# Mutating a nanobody against a Pontibacter lipocalin

The target is a lipocalin family protein from Pontibacter, and the sequence used here may be just one domain of it.

Target sequence: MKLTTIRSLLFALSILSFLTSCEKDEEDSELSRTELLTAETWNGDRILIGGQDAADYPGAANLVPDPKSLRITFNTDGTFTGQYTQNGQTIPASGNWELSEDEQTITGDFFGLASEAEIETLTTSNLNLTTTVQLPNFPFPLPAELRLVR

The binder is a nanobody (VHH) of 125 residues, numbered sequentially along the chain rather than by an antibody scheme.

Starting sequence: QVQLVESGGGSVQAGGSLRLSCAASGNTSSIKMMGWFRQGPGKEREGVASIFKRIGYTYYTDSVKGRFTISQDNAKNTIYLQMNSLKPEDTAMYFCAGGGLFVDDSGRFSPFDYWGRGTQVTVSS

The predicted pose of the binder on its target:
């Protein structure tokens, strides 16, 4: 009788521990995509061109920004501000952004590289965008990925 | 040096299909992107479709989207262009091209170092 009561309490505490972990995950999953995007400034981590890190191309600094210099803040009023460094020059950026109706794509201006991107990953700490970029004197759009963190 | 050889061109009536092949040989490890271009009578050469060999990303010009499919067989160093629902406007010399996605001496991407001789596609109405 008392032994059964103790086992029930220990079982309930174990369930609460799992629920606490799920609550943290549920908080992340319950945030809207707009809330995740607008929570704070995103910092650049990597730019991939053709599936290859832009840092691995000699002379890429003439074509794409320094990946670690990317900064973008999405505001709830539909504006964004940001900056990036290219060829040693810091360039401010601003404009408007909008999620698509299905919330899978963002329109805006992504560091002068693209005006539209697909959201590949969006968490509290990661934003990975896939897009195509049109580089000068290149006959096809190039596949690109912008990886941002915070 | 890389050599590109196209095949599969020919004549077909409007609405028909053709499949082009482009086999690459030589030092092909330097090729990261391949594509198809075409030049119609009295027109400038234009890009048709492209593929990134490692990641399989594809691009199509608007006039062929939904009708043409680019694909690859990396074991054979070959790309294909499946052309369906052909129109007389698709009549052109079709060229295969390939390159390494490298930055040239002027700081630009130089995507296509190698070109085939072309294969003729003629679509009659």
């Amino acid at each position: 009788m008392k032994l059964t009561t103790i086992r029930s309490l220990l079982f309930a505490l174990s369930i609460l521990s799992f629920l606490t972990s799920c609550e943290k995950d549920e908080e992340d999953s319950e945030l809207s995509r707009t809330e995740l995007l607008t929570a704070e400034t995103w910092n650049g981590d990597r730019i991939l061109i053709g599936g290859q890190d832009a840092a691995d191309y000699p002379g890429a600094a003439n074509l794409v920004p320094d990946p670690k210099s990317l900064r973008i803040t999405f505001n709830t009023d539909g504006t964004f501000t940001g900056q990036y460094t290219q060829n040693g020059q810091t360039i401010p950026a601003s404009g408007n952004w909008e999620l698509s109706e299905d919330e899978q794509t963002i329109t805006g201006d992504f560091f002068g590289l693209a005006s539209e991107a697909e959201i590949e990953t969006l968490t509290t700490s990661n934003l990975n965008l896939t897009t195509t970029v049109q580089l000068p004197n290149f006959p096809f759009p190039l596949p690109a990925e912008l990886r941002l963190v915070r | 040096q890389v050599q590109l050889v196209e095949s599969g061109g020919g004549s077909v009536q409007a609405g028909g299909s053709l499949r082009l092949s482009c086999a690459a040989s030589g030092n092909t490890s330097s090729i990261k992107m391949m594509g198809w271009f075409r030049q119609g009578p009295g027109k400038e050469r234009e890009g048709v479709a492209s593929i990134f060999k490692r990641i399989g990303y594809t691009y199509y010009t608007d006039s062929v989207k939904g009708r043409f499919t680019i694909s690859q067989d990396n074991a054979k160093n070959t790309i294909y262009l499946q052309m369906n629902s052909l129109k007389p406007e698709d009549t052109a010399m079709y060229f295969c091209a390939g390159g390494g996605l490298f930055v040239d001496d002027s700081g630009r991407f130089s995507p296509f170092d190698y070109w085939g001789r072309g294969t003729q596609v003629t679509v009659s109405s």

The site draws on two stretches of the target. One runs from Ile49, in a strand, through a loop to helical residues including Ala60 and Leu63. The other runs from Thr132 through a largely hydrophobic loop, containing Phe138 and Phe140, to the strand residues Leu142 and Pro143.

All structures and outcomes here come from computer predictions of the complex and its interface, not from measurement. Each step mutates the reference, meaning the best design so far, and is compared with it. The first reference is the starting nanobody, which has no reliably predicted binding position.

## Step 1: Tyr57 to His and Pro111 to Tyr

Changing the binder's Tyr57 to His in CDR2 and Pro111 to Tyr in CDR3 leaves the ranking about the same. The first mutation shrinks an aromatic ring, and the second frees the backbone while adding bulk. Neither design docks convincingly, so no contacts can be compared, and the reference stays.

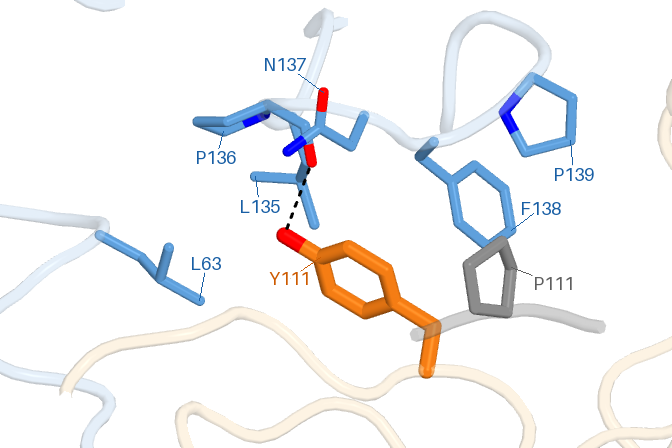
Pro111 to Tyr near target Leu63 and Leu135 to Pro139, with the old side chain in gray, the new one in orange and target residues in blue. Here and below, any dashes link polar atoms that lie close in one sampled model; the text follows the consensus of the predictions, so the two can differ.

## Step 2: Tyr57 to Glu

With the binder's Tyr57 mutated to Glu, the design ranks level with the reference. Trading a ring for a negative charge is a big chemical change, but the placement remains uncertain, and the mutation is dropped.

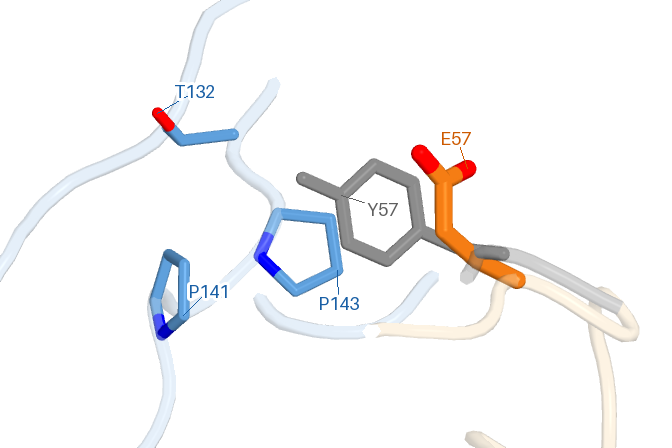
Tyr57 to Glu, with target Thr132, Pro141 and Pro143.

## Step 3: Ile55 to Asn and Pro111 to Tyr

Ile55 to Asn in CDR2, paired with Pro111 to Tyr, makes no appreciable difference. Asn puts a polar amide in place of a hydrophobic branch, yet no dependable binding position emerges. Neither mutation is kept.

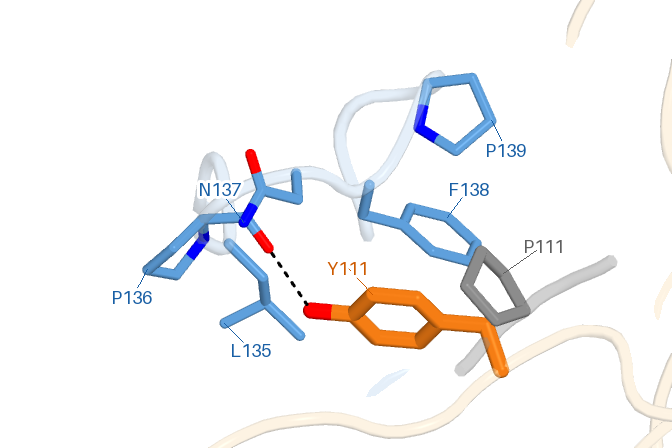
Pro111 to Tyr, with the target segment Leu135 to Pro139.

## Step 4: Tyr59 to Lys

Tyr59 to Lys, in CDR2, is expected to reduce affinity and is rejected. A flexible, charged chain may suit this hydrophobic site less well than a flat ring, though there are no trustworthy contacts to confirm it.

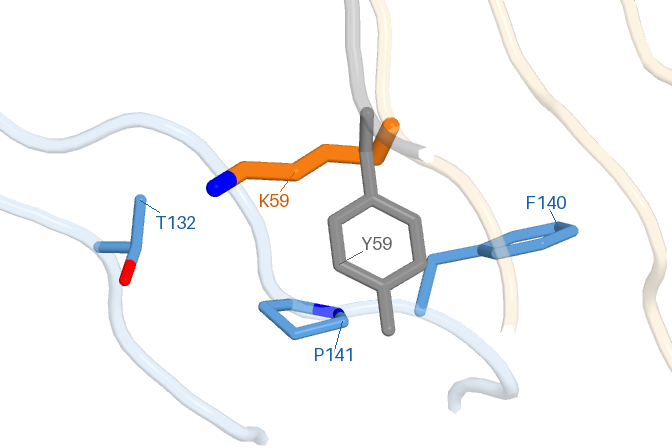
Tyr59 to Lys, with target Thr132, Phe140 and Pro141.

## Step 5: Tyr59 to Trp and Val103 to Ile

Combining Tyr59 to Trp with Val103 to Ile in CDR3 leaves the ranking essentially unchanged. Both enlarge a side chain while preserving its character. The docking is still unresolved, and the reference stands.

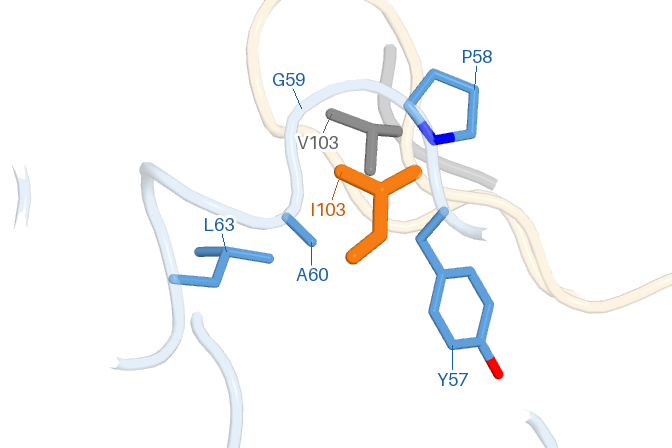
Val103 to Ile, with target Tyr57 to Ala60 and Leu63.

## Step 6: Phe52 to Gln and Tyr59 to Arg

The design carrying Phe52 to Gln and Tyr59 to Arg ranks worse and is discarded. CDR2 loses aromatic rings to polar side chains, with no reliable contacts to show which loss matters. The result echoes Lys59, but Gln52 could equally be responsible.

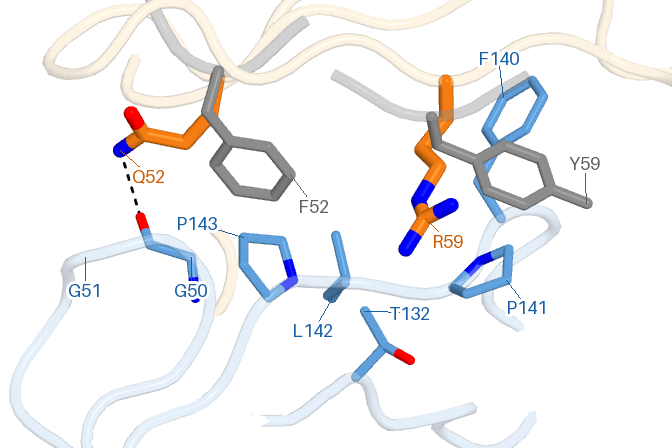
Phe52 to Gln and Tyr59 to Arg, with target Gly50, Gly51, Thr132 and Phe140 to Pro143.

## Step 7: Phe109 to Val

Phe109 to Val, in CDR3, ranks about the same and is not adopted. Val is smaller but still hydrophobic. A tie between poorly placed designs says little about what this position would do in a settled interface.

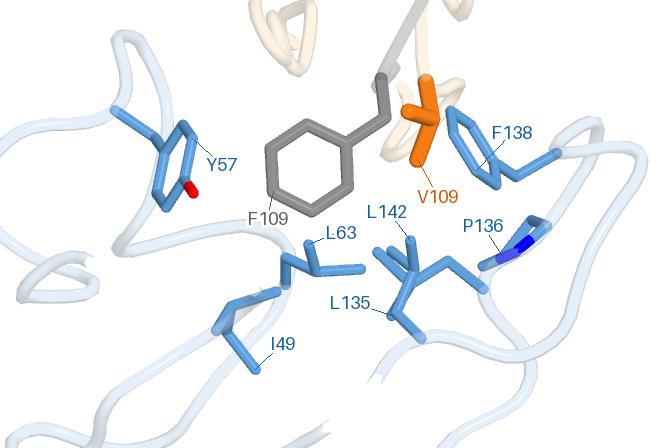
Phe109 to Val, with target residues including Tyr57, Leu63, Phe138 and Leu142.

## Step 8: Met33 to Arg

Mutating Met33 to Arg in CDR1 is expected to reduce affinity, so Met stays. Both side chains are long, but the charge on Arg would be costly to bury. That is only an inference, since neither design finds a definite position.

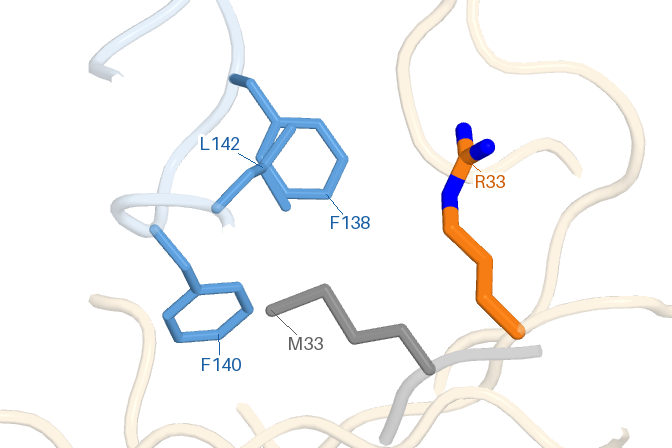
Met33 to Arg, with target Phe138, Phe140 and Leu142.

## Step 9: Tyr57 to His

On its own, the binder's Tyr57 to His leaves the ranking about where it was. His57 is modelled against target Pro143, whereas Tyr57 had no dependable placement. Rings often stack on proline, but this contact brings no clear advantage, and the reference is retained.

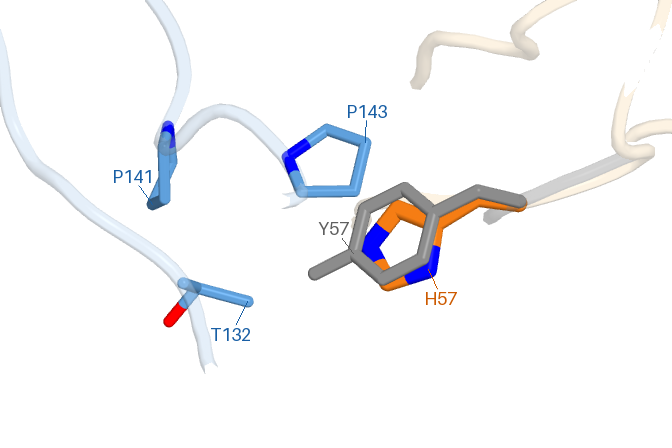
Tyr57 to His, with target Thr132, Pro141 and Pro143.

## Step 10: Phe52 to Arg

Phe52 to Arg ranks worse and is set aside. The uncertain docking offers no explanation, although this result and step 6 are both consistent with binder position 52 preferring a hydrophobic residue.

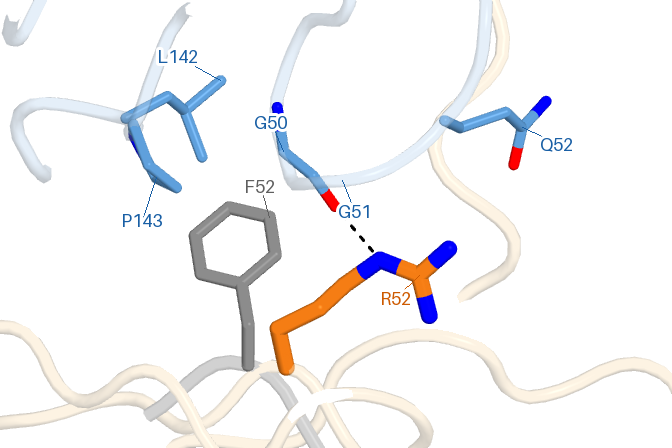
Phe52 to Arg, with target Gly50 to Gln52, Leu142 and Pro143.

## Step 11: Gly99 to His

With Gly99 to His in CDR3, the modelled interface improves greatly, and this design becomes the reference. The nanobody now takes a well-defined position, with His99 resting against target Phe138. Glycine has no side chain to offer, so the new ring probably supplies missing packing surface. It may also restrict the flexibility of CDR3.

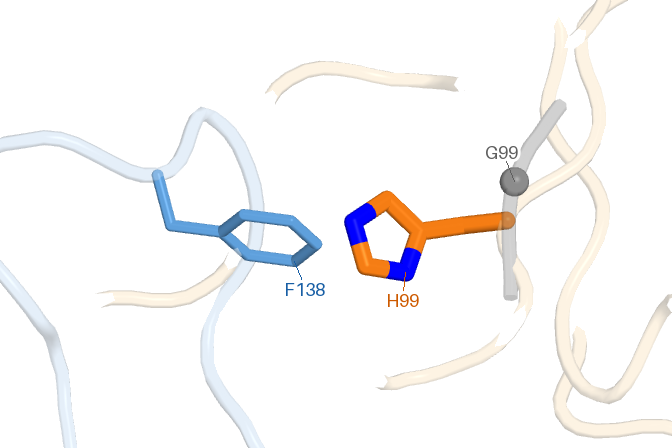
Gly99 to His, with target Phe138.

## Step 12: Ser50 to Leu

Ser50 to Leu, in CDR2, makes the modelled interface deteriorate and is not kept. Both residues touch target Phe140. Elsewhere, binder Arg108 gains a contact with target Pro136, while binder Tyr57 leaves target Thr132. The bulkier Leu may crowd a spot that Ser already fills, shifting the surrounding loops.

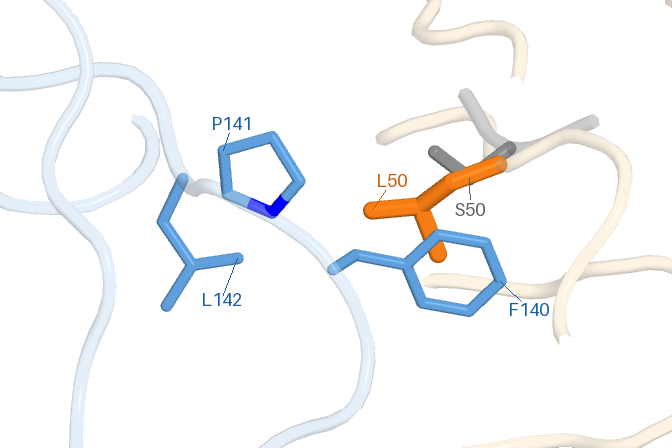
Ser50 to Leu, with target Phe140, Pro141 and Leu142.

## Step 13: Phe109 to His

Phe109 to His is expected to reduce affinity sharply, so the reference holds. Phe109 nestles among target Tyr57, Leu63, Phe138 and Leu142, whereas His109 only grazes Asn137. Binder Phe112 also loses target Phe138. New contacts, from binder Lys32 and Leu101 to target Gln52 and from binder Met33 to target Leu142, do not compensate.

The polar imidazole seems poorly suited to this hydrophobic cluster. Val was neutral here in step 7, but it is nonpolar and was tested before the nanobody had a settled position.

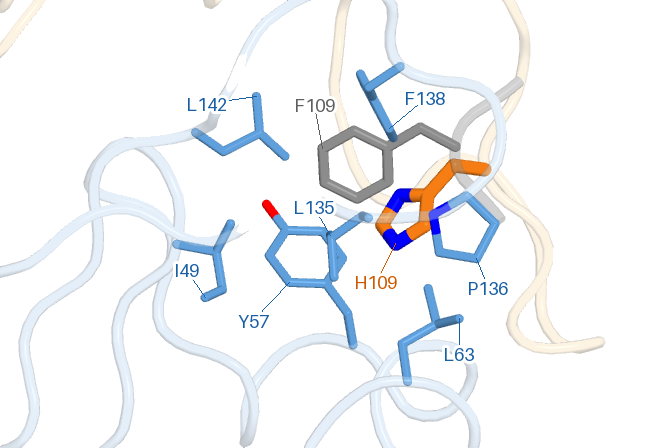
Phe109 to His, with target residues including Tyr57, Leu63, Phe138 and Leu142.

## Step 14: Phe52 to Ile

Phe52 to Ile is expected to enhance affinity and joins His99 in the reference. Ile52 keeps the contacts Phe made with target Gly50 and Pro143 but gives up Leu142, which binder Met33 now reaches. Unlike Gln or Arg, Ile remains hydrophobic, and its smaller size may let its neighbours fit more closely. Binder Tyr57 again loses target Thr132, so that loss alone is unlikely to explain step 12.

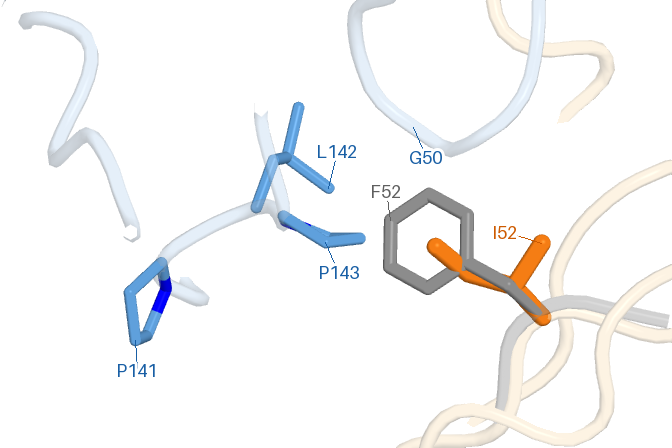
Phe52 to Ile, with target Gly50 and Pro141 to Pro143.

## Step 15: Arg108 to Glu and Ser110 to Gly

Arg108 to Glu and Ser110 to Gly, both in CDR3, together rank better and are carried forward. Position 108 has no persistent target contact before or after, and position 110 only brushes target Phe138 in either form. The gain appears elsewhere: binder Phe102 now lies against target Ile49 and Gln52 and forms a backbone hydrogen bond with the latter. The reversed charge or the added flexibility may reshape CDR3, but their effects cannot be separated.

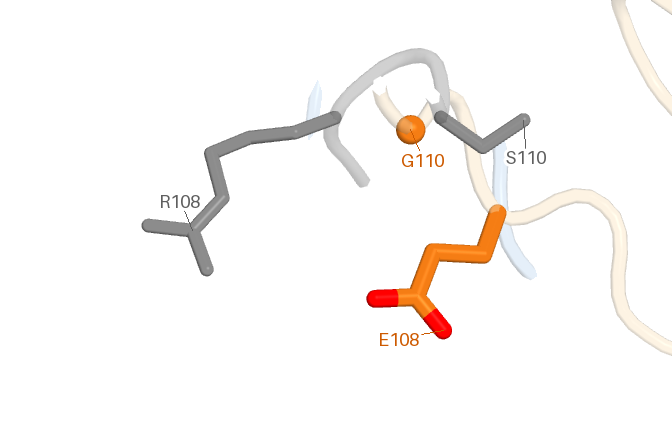
Arg108 to Glu and Ser110 to Gly, with no target residue close enough to be drawn.

## The resulting design

The best design overall carries Phe52 to Ile, Gly99 to His, Arg108 to Glu and Ser110 to Gly. It ranks far better than the start, and its interface is predicted with confidence.

Final sequence: QVQLVESGGGSVQAGGSLRLSCAASGNTSSIKMMGWFRQGPGKEREGVASIIKRIGYTYYTDSVKGRFTISQDNAKNTIYLQMNSLKPEDTAMYFCAGHGLFVDDSGEFGPFDYWGRGTQVTVSS

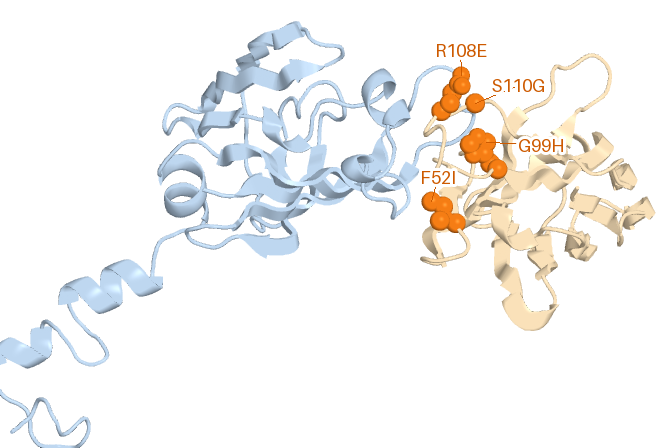
The final complex, with the target in pale blue, the binder in pale orange and side chains that differ from the start as orange spheres.

## What this target wants from a binder

The predictions favor a mostly aromatic and hydrophobic surface around target Phe138 to Pro143. Target Phe138 is covered by binder Met33, His99, Phe109 and Phe112, and target Phe140 by binder Met33, Phe37, Ser50, Tyr59 and Phe112. Binder Phe109 also reaches target Leu63, Leu135 and Leu142, while binder Phe102 spans target Ile49, Gln52, Tyr57, Ala60 and Leu63. Hydrogen bonds supplement this packing, including those from binder Arg54 and Ser106 to the backbones of target Gly51 and Gly59, respectively.

Among the binder mutations tested, the models favor a His ring over Gly at 99, a nonpolar ring at 109, a compact hydrophobic residue at 52 and the small Ser at 50. Glu108 and Gly110 are supported only as a pair. The predictions argue against His at 109 and Leu at 50. They also disfavor positive charge at 33, 52 and 59, though that evidence is weaker because it comes from designs without a settled binding position.